# Designing a nanobody against Streptococcus STRDD12_00007

The target, UPF0342 protein STRDD12_00007 or a domain of it: MSVNVYDLANALERGLRQLPEYQAVKDAKAAIQADEAAQAILTEFLHLQEHFQQAMATGQMPTEADQSAMAAVSEKIEGNPLVKAYFDQQQRLGVYIQDIEGIIFKPLQELMQND

The starting nanobody, numbered sequentially along its chain: EVQLVESGGGLVQAGGSLRLSCAASGSIPSSYIMGWYRQAPGKQRVVVASIENPYFRWYSNSVKGRFTISRDNAKNTVYLQMNSLKPEDTAVYYCWLEKKEGEDYWGQGTQVTVSS

The two are predicted to dock like this:
């Protein structure tokens, strides 16, 4: 038997690009890229997220200034319809992707359980 | 002072799911980070996940993609949704809150046991 699982994976990748959830994220990102205020908020968020990730990974707590900046950018996200929509759509797509990952990993999980 | 009360631990088979809860009460600060540590038998307590707000969450590499931390500010409660559990996840899970550098609060711990 010769199933080419890479062909199936490529077909899945193409299918994911056709999802309404995928297109919604793509459209929201394009709207941000066309708006300087939204771009600035997203850029600020990405820098703070990287800093937060690195601090937690090394066991260092974010400073009070860092915590204030994270709270402030979060309020800017909530107050900008373009950035808010982007994060809302990403969350929806993320749930879909997580479901797909569960299906893909099921054979490995079954082997590890030894049922 | 701040009190933390965990719940939701228990025994589950590998591949299963559990949801931990931690309710904070007392003198809750306006700015704080909450999260979960775990301690396996004979090992040091290690951080599992933390959350400042919904846009700023962190996960250790051992739990990324399987665990989700969330927070209900109205109830001052943090949750840890644990999916695809493995025997290696067996530990006492501690809720933790830090209001500023050096001021930590800990819950009593809840046992999670994952059988193979």
């Amino acid at each position: 038997m010769s199933v080419n699982v890479y062909d199936l994976a490529n077909a899945l990748e193409r299918g994911l690009r056709q999802l309404p959830e995928y297109q919604a994220v793509k459209d929201a990102k394009a709207a941000i890229q066309a708006d300087e205020a939204a771009q600035a908020i997203l850029t600020e968020f990405l820098h703070l997220q990287e800093h937060f990730q690195q601090a937690m990974a090394t066991g260092q707590m974010p400073t009070e200034a860092d915590q204030s900046a994270m709270a402030a950018v979060s309020e800017k996200i909530e107050g900008n319809p373009l950035v808010k929509a982007y994060f809302d759509q990403q969350q929806r797509l993320g749930v879909y992707i997580q479901d797909i990952e569960g299906i893909i990993f099921k054979p490995l999980q079954e082997l590890m359980q030894n049922d | 002072e701040v009190q933390l009360v965990e719940s939701g631990g228990g025994l589950v088979q590998a591949g299963g799911s559990l949801r931990l809860s931690c309710a904070a009460s007392g003198s809750i600060p306006s700015s704080y980070i909450m999260g979960w540590y775990r301690q396996a038998p004979g090992k040091q307590r290690v951080v599992v996940a933390s959350i400042e707000n919904p846009y700023f969450r962190w996960y250790s590499n051992s739990v990324k993609g399987r665990f989700t931390i969330s927070r209900d500010n109205a109830k001052n409660t943090v949750y840890l949704q644990m999916n695809s559990l493995k025997p290696e996840d067996t530990a006492v899970y501690y809720c933790w809150l830090e209001k500023k550098e050096g001021e930590d609060y800990w819950g009593q711990g809840t046992q999670v046991t994952v059988s193979s």

All structures and binding effects here are predicted by computation, not measured in a laboratory.

## CDR2 and its neighbors against the target's helices

What does Y55->H/F56->W do in CDR2? It is predicted to impair binding severely. Originally, Y55 lies against target F45, S74, I77 and F87 and hydrogen-bonds to E78, while F56 nestles among target F45, L48, Q49, F52, M70 and V73. The variant has no reliable placement, suggesting that aromatic character alone is insufficient on this largely hydrophobic patch.

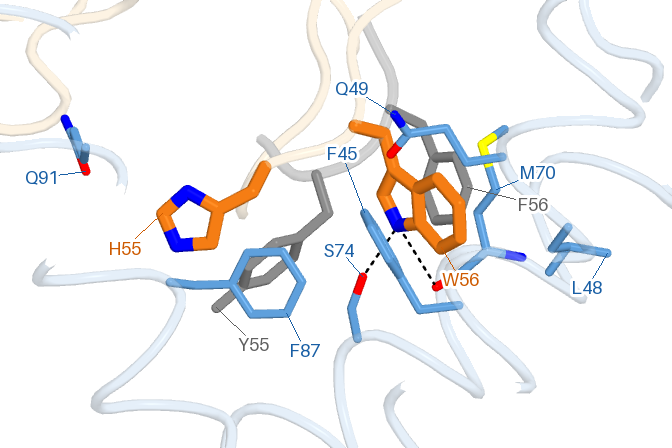
Y55->H/F56->W near target F45, L48, M70 and F87, with old side chains gray, new ones orange and target residues blue. Here and below, any dashes link polar atoms that lie close in one sampled model; some don't hold up in repeat predictions, and the text doesn't count them.

How does R57->I, next along the loop, compare? Predicted binding is essentially unchanged, and the starting design remains the incumbent. Both residues hydrogen-bond to target Q53 through their backbone, which probably makes arginine's charge dispensable.

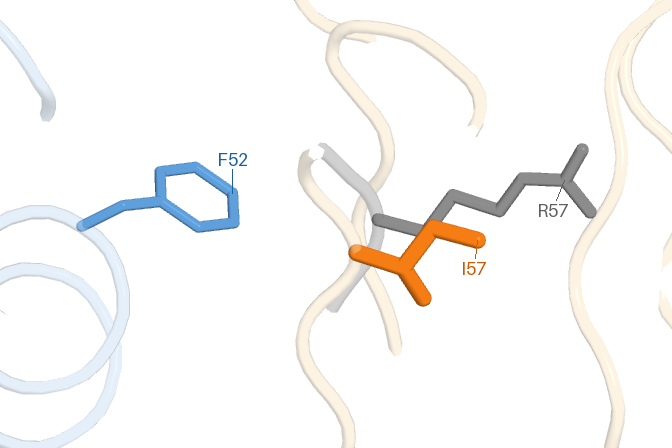
R57->I beside target F52.

What comes of I33->L/S50->E/R57->P? The calculation disfavors it. In CDR1, L33 loses isoleucine's hold on target M61, P62 and Q67, while E50 brings a charge near the nonpolar target M56 and M61. P57, which has no backbone NH, loses the bond to target Q53. Any of these could contribute.

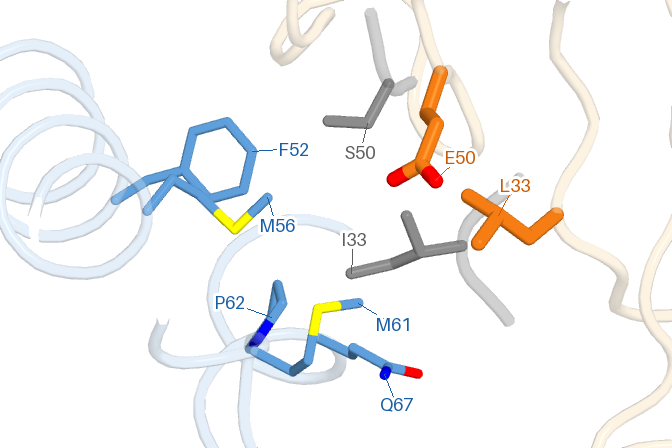
I33->L/S50->E with target F52, M56, M61, P62 and Q67.

How does S50->Y/F56->V/R57->G fare? It is far less likely to bind, by the model, and has no dependable pose. Valine may be too short to fill F56's site, tyrosine may crowd target F52 and M56, and glycine may loosen the loop.

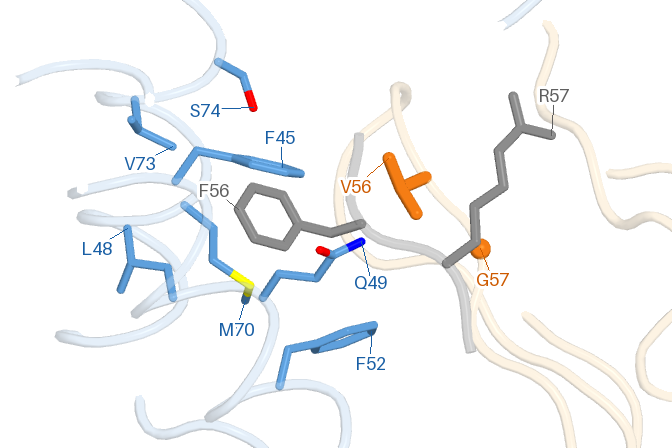
F56->V/R57->G laid onto the earlier pose, near target F45, L48, F52 and M70.

What about I33->E/S50->N/F56->M? This is a large predicted loss, with no trustworthy complex to inspect. Methionine is hydrophobic but lacks F56's rigid, flat face, and E33 puts a charge where isoleucine met target M61 and P62. The swaps' effects cannot be separated.

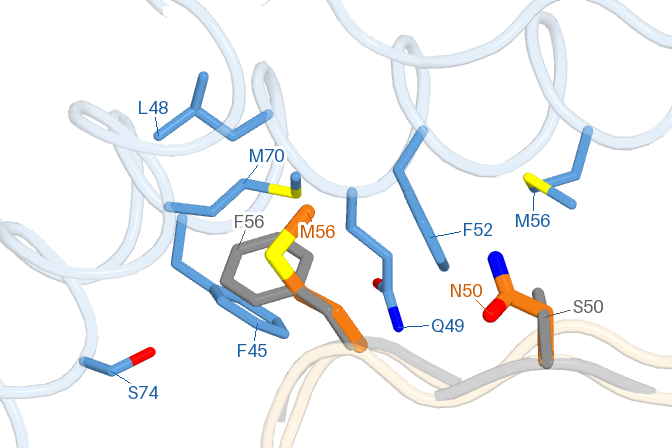
F56->M/S50->N overlaid on the earlier pose, with target F45, F52, M56 and M70.

What happens with S31->F/Y55->R/K100->R, a swap in each CDR? It is expected to hurt badly, and the model cannot place it with confidence. Binder S31 and K100 only graze target Q67 and E64, so suspicion falls on Y55. Arginine might pair with target E78, but seems a poor substitute for a ring against F45, I77 and F87.

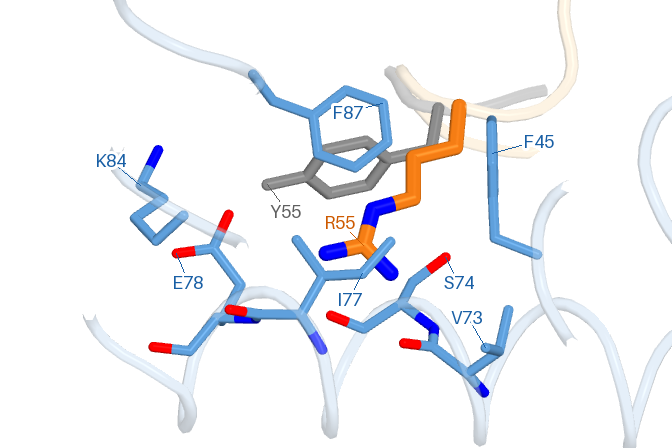
Y55->R superimposed on the earlier pose, among target F45, I77, E78 and F87.

Does R57->M/W96->M make a difference? The calculation sees little, and the incumbent stays. M57 retains the backbone bond to target Q53. In CDR3, M96 only brushes target M61, where tryptophan made firm contact, so that contact appears to matter little here.

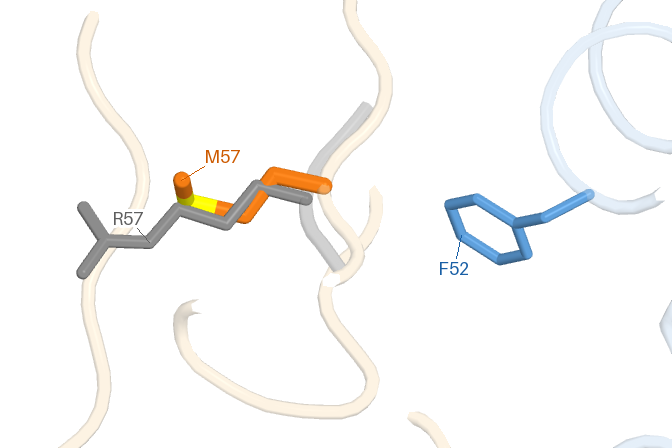
R57->M next to target F52.

Where does R57->I/W58->L lead? To a large predicted loss. Binder W58 covers target F52, Q53, M56 and A57 and hydrogen-bonds to the Q53 backbone, whereas the variant finds no convincing pose. Since R57->I alone was neutral, the likely cause is leucine, which lacks both the broad ring and its NH.

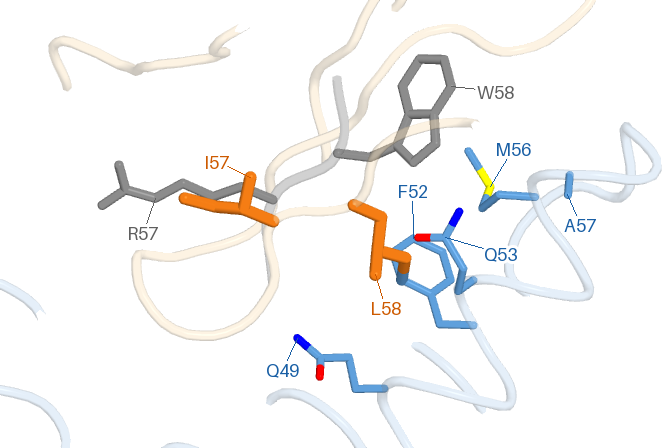
W58->L/R57->I with target Q49, F52, Q53, M56 and A57.

And S31->L/R57->I? This pair is predicted to improve binding and becomes the incumbent. In CDR1, serine hardly reached target Q67, but L31 rests against S68. I57 keeps its backbone bond, and binder S50 and E52 gain contact with target M56 and Q67, respectively. With R57->I neutral alone, the gain probably comes from leucine's longer, nonpolar reach.

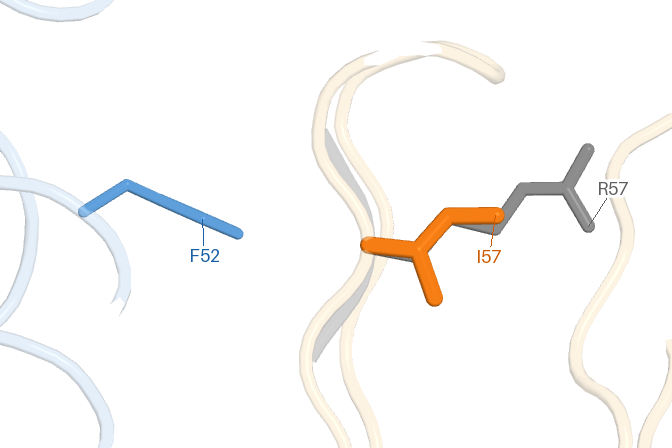
R57->I alongside target F52.

What is the effect of F56->G alone? The calculation strongly disfavors it, and no credible pose remains. Glycine removes the entire ring from among target F45, L48, F52 and M70. This single swap supports the view that binder F56 anchors the interface.

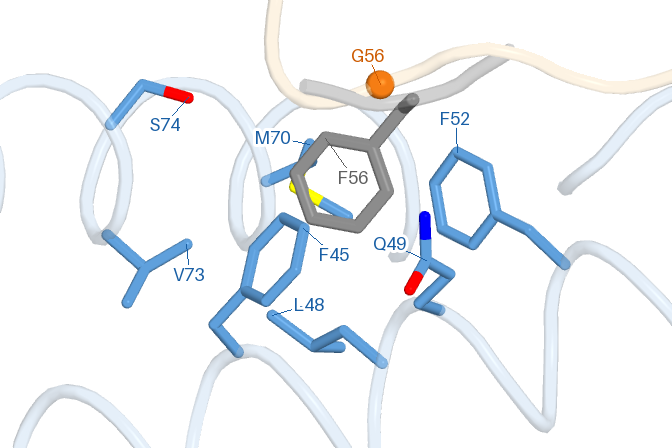
F56->G amid target F45, L48, F52, M70 and V73.

How about F56->Q? It too is expected to hurt greatly, leaving the placement uncertain. Glutamine has length, but its polar amide would sit among mostly nonpolar target side chains. The site seems to require both phenylalanine's shape and its hydrophobicity.

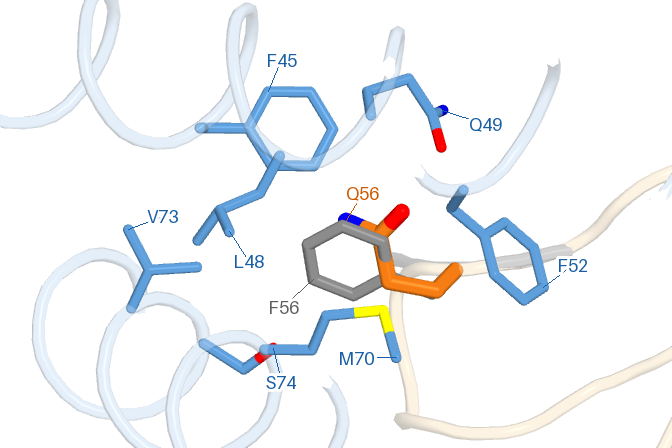
F56->Q laid onto the earlier pose, facing target F45, L48, F52, M70 and V73.

## The CDRs around target M61, Q67 and M70

What does I57->V/E98->L/K99->Y bring? A predicted gain, so all three swaps are carried forward. V57 preserves the bond to target Q53. In CDR3, L98 meets target M61 as glutamate did, but offers a better chemical match for methionine. Y99 forms a backbone hydrogen bond to target Q67, which lysine scarcely touched, and binder L31 now contacts Q67 too. No variant isolates the responsible swap.

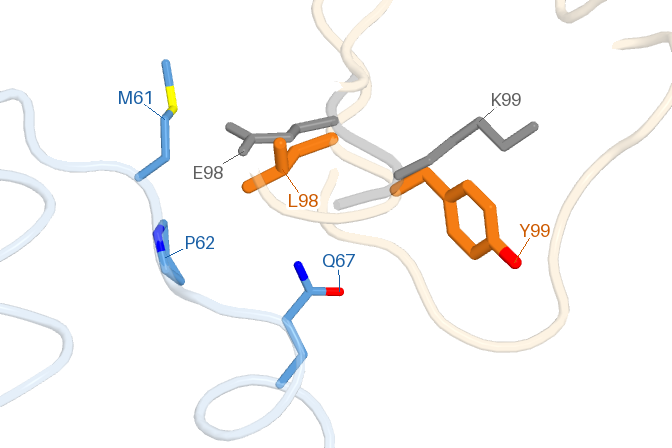
E98->L/K99->Y with target M61, P62 and Q67.

How does the model judge F56->D/V57->W? It rates the variant much less likely to bind and gives no reliable pose. Burying aspartate's charge among target F45, L48 and F52 would be costly, consistent with the other replacements of binder F56. Any effect of the bulky W57 is masked.

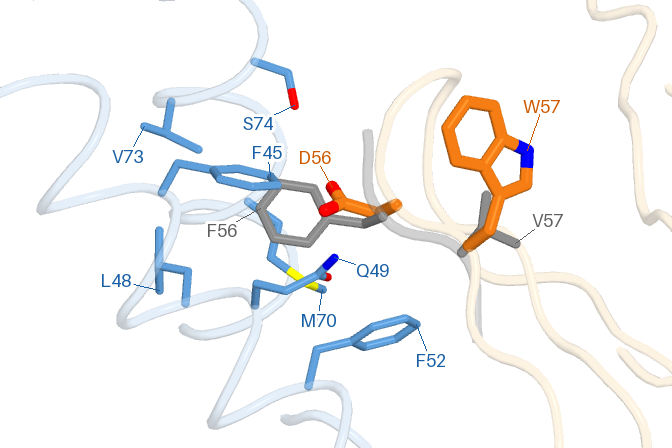
F56->D/V57->W overlaid on the earlier pose, near target F45, L48, F52 and M70.

What follows from E52->F in CDR2? The swap is favored by the calculation and joins the incumbent. Glutamate lay against target Q67 and M70, and phenylalanine keeps both while reaching A71. A ring plausibly suits these methionine and alanine side chains better than a charge does. In CDR1, L31 also reaches target A71 and the Y32 backbone bonds to target Q67, although binder S50 eases away from target M56.

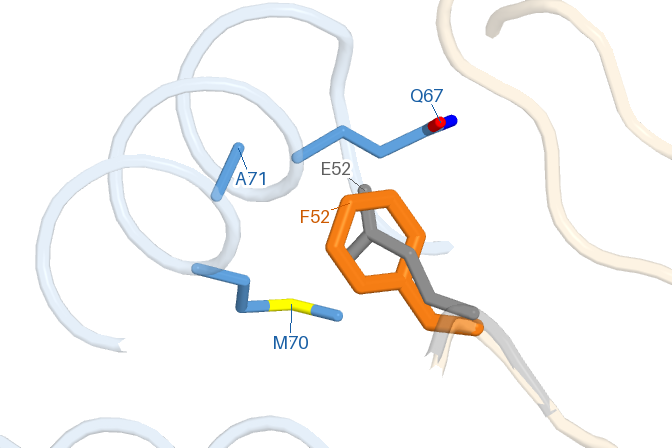
E52->F against target Q67, M70 and A71.

How does S50->L/N53->G turn out? It is predicted to impair binding. L50 makes firmer contact with target M56 than serine did, but G53 gives up asparagine's hydrogen bond to target S74. The new CDR1 contacts, from L31 to target A71 and Y32 to target Q67, also disappear. The added packing apparently cannot offset these losses.

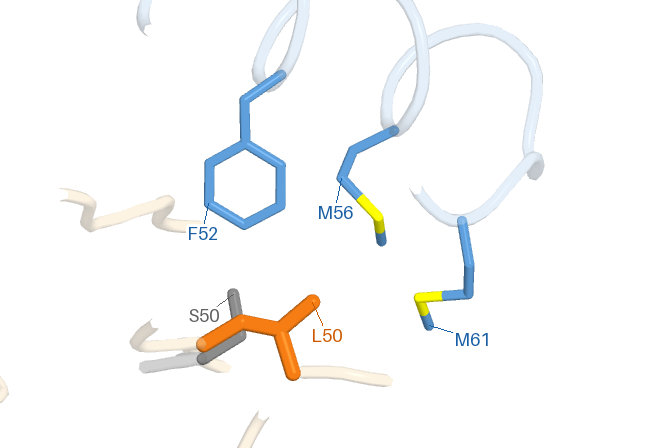
S50->L near target F52, M56 and M61.

## CDR1 and the surrounding contacts

What does L31->W/S50->N/Y55->F produce? A predicted loss, with the nanobody in a different pose. W31 leaves leucine's place at target Q67 and A71 for S74, I77 and E78, the area binder Y55 occupied. F55 moves to target Q90, L93 and G94, while N50 touches M56. Losing the tyrosine hydroxyl that bonds to target E78 may permit this shift, or the large tryptophan may drive it.

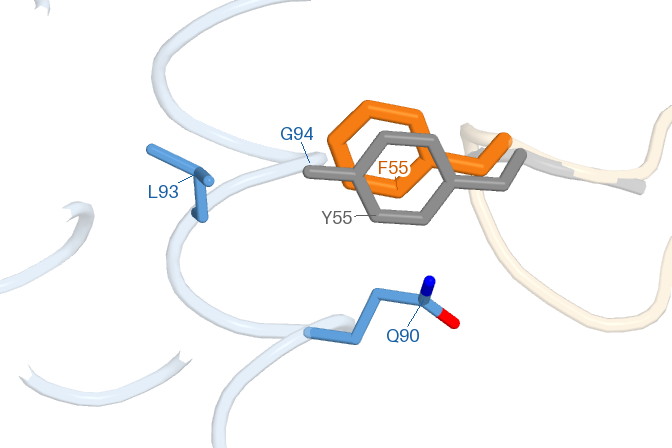
Y55->F with the old binder laid onto the new pose, beside target Q90, L93 and G94.

What is the verdict on W58->G/L98->R? It is expected to hurt. G58 merely skims the surface that tryptophan covered around target F52, Q53 and M56, and R98 returns a charge to target M61. Binder L31 and Y32 also lose their contacts with target Q67. The model still places this variant, unlike the one with L58, perhaps because the swaps adopted since then add support elsewhere.

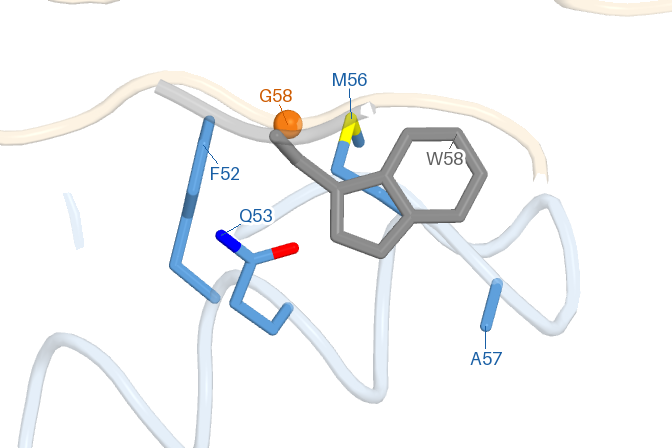
W58->G with target F52, Q53, M56 and A57.

What does I33->L do by itself? Predicted binding holds about level, and the swap is not kept. Leucine stays on target P62 and trades Q67 for target F52, while binder L31 and Y32 also let go of Q67. This tolerance suggests that E50 or P57 lay behind the earlier loss involving L33, though the background has changed.

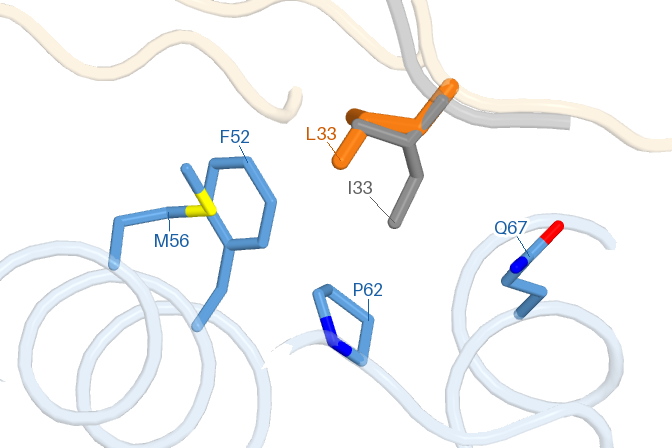
I33->L among target F52, M56, P62 and Q67.

And what of Y32->N/I33->V/V57->L? The calculation has no clear preference, so the incumbent stands. N32 and L57 keep their backbone bonds to target Q67 and Q53, respectively, which need no particular side chain. The shorter V33 only grazes target P62 and Q67, with little apparent cost.

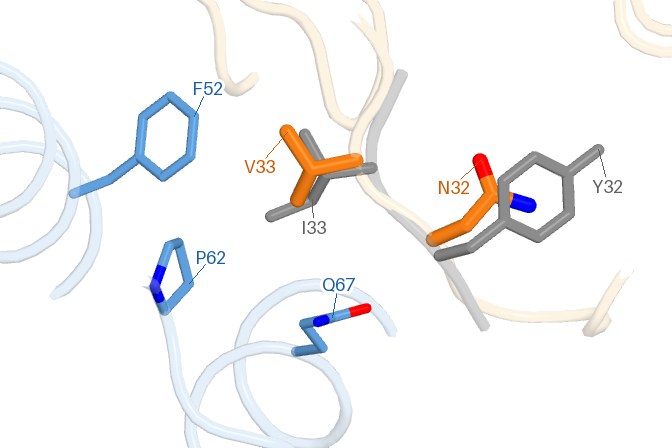
I33->V/Y32->N near target F52, P62 and Q67.

## The whole interface

The best design carries S31->L/E52->F/R57->V/E98->L/K99->Y, a large predicted gain over the start, with a confidently modelled interface.

Its sequence: EVQLVESGGGLVQAGGSLRLSCAASGSIPSLYIMGWYRQAPGKQRVVVASIFNPYFVWYSNSVKGRFTISRDNAKNTVYLQMNSLKPEDTAVYYCWLLYKEGEDYWGQGTQVTVSS

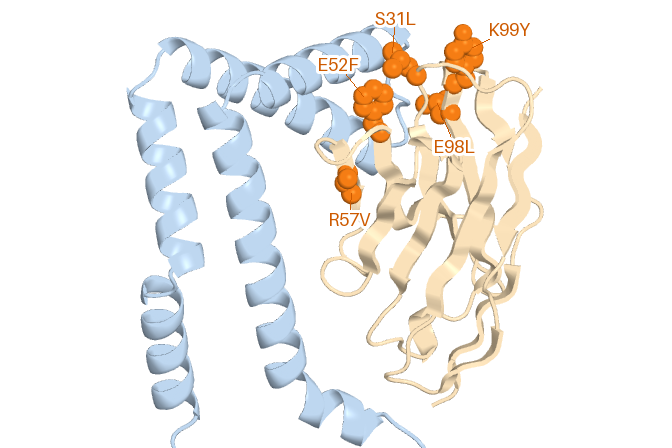
The final complex, with the target pale blue, the binder pale orange and side chains that differ from the start as orange spheres.

The predictions favor an aromatic CDR2 core against the target's helices. Binder F56 has the clearest role, filling the site lined by target F45, L48, F52, M70 and V73. Every variant replacing it brings a large predicted loss. They also favor Y55, with its ring on target I77 and F87 and a hydrogen bond to E78, and W58 across target F52, Q53, M56 and A57. The case for Y55, and for N53 with its bond to target S74, rests on combined swaps.

Around this core, the calculation prefers nonpolar side chains: phenylalanine at binder 52 against target M70 and A71, and leucine at 31 beside target Q67 and A71. L98 on target M61 and Y99 at Q67 are favored as part of a group. Binder positions 32 and 57 bond through their backbones and accept the alternatives N32 and I57, M57, V57 or L57, while 33 tolerates isoleucine, leucine or valine.

The predictions advise against shrinking the core aromatics or putting polar or charged groups in F56's place. With less certainty, since these swaps never appear alone, they also disfavor enlarging binder S50, placing proline at 57, and adding charge at 33 or 98 near target M61.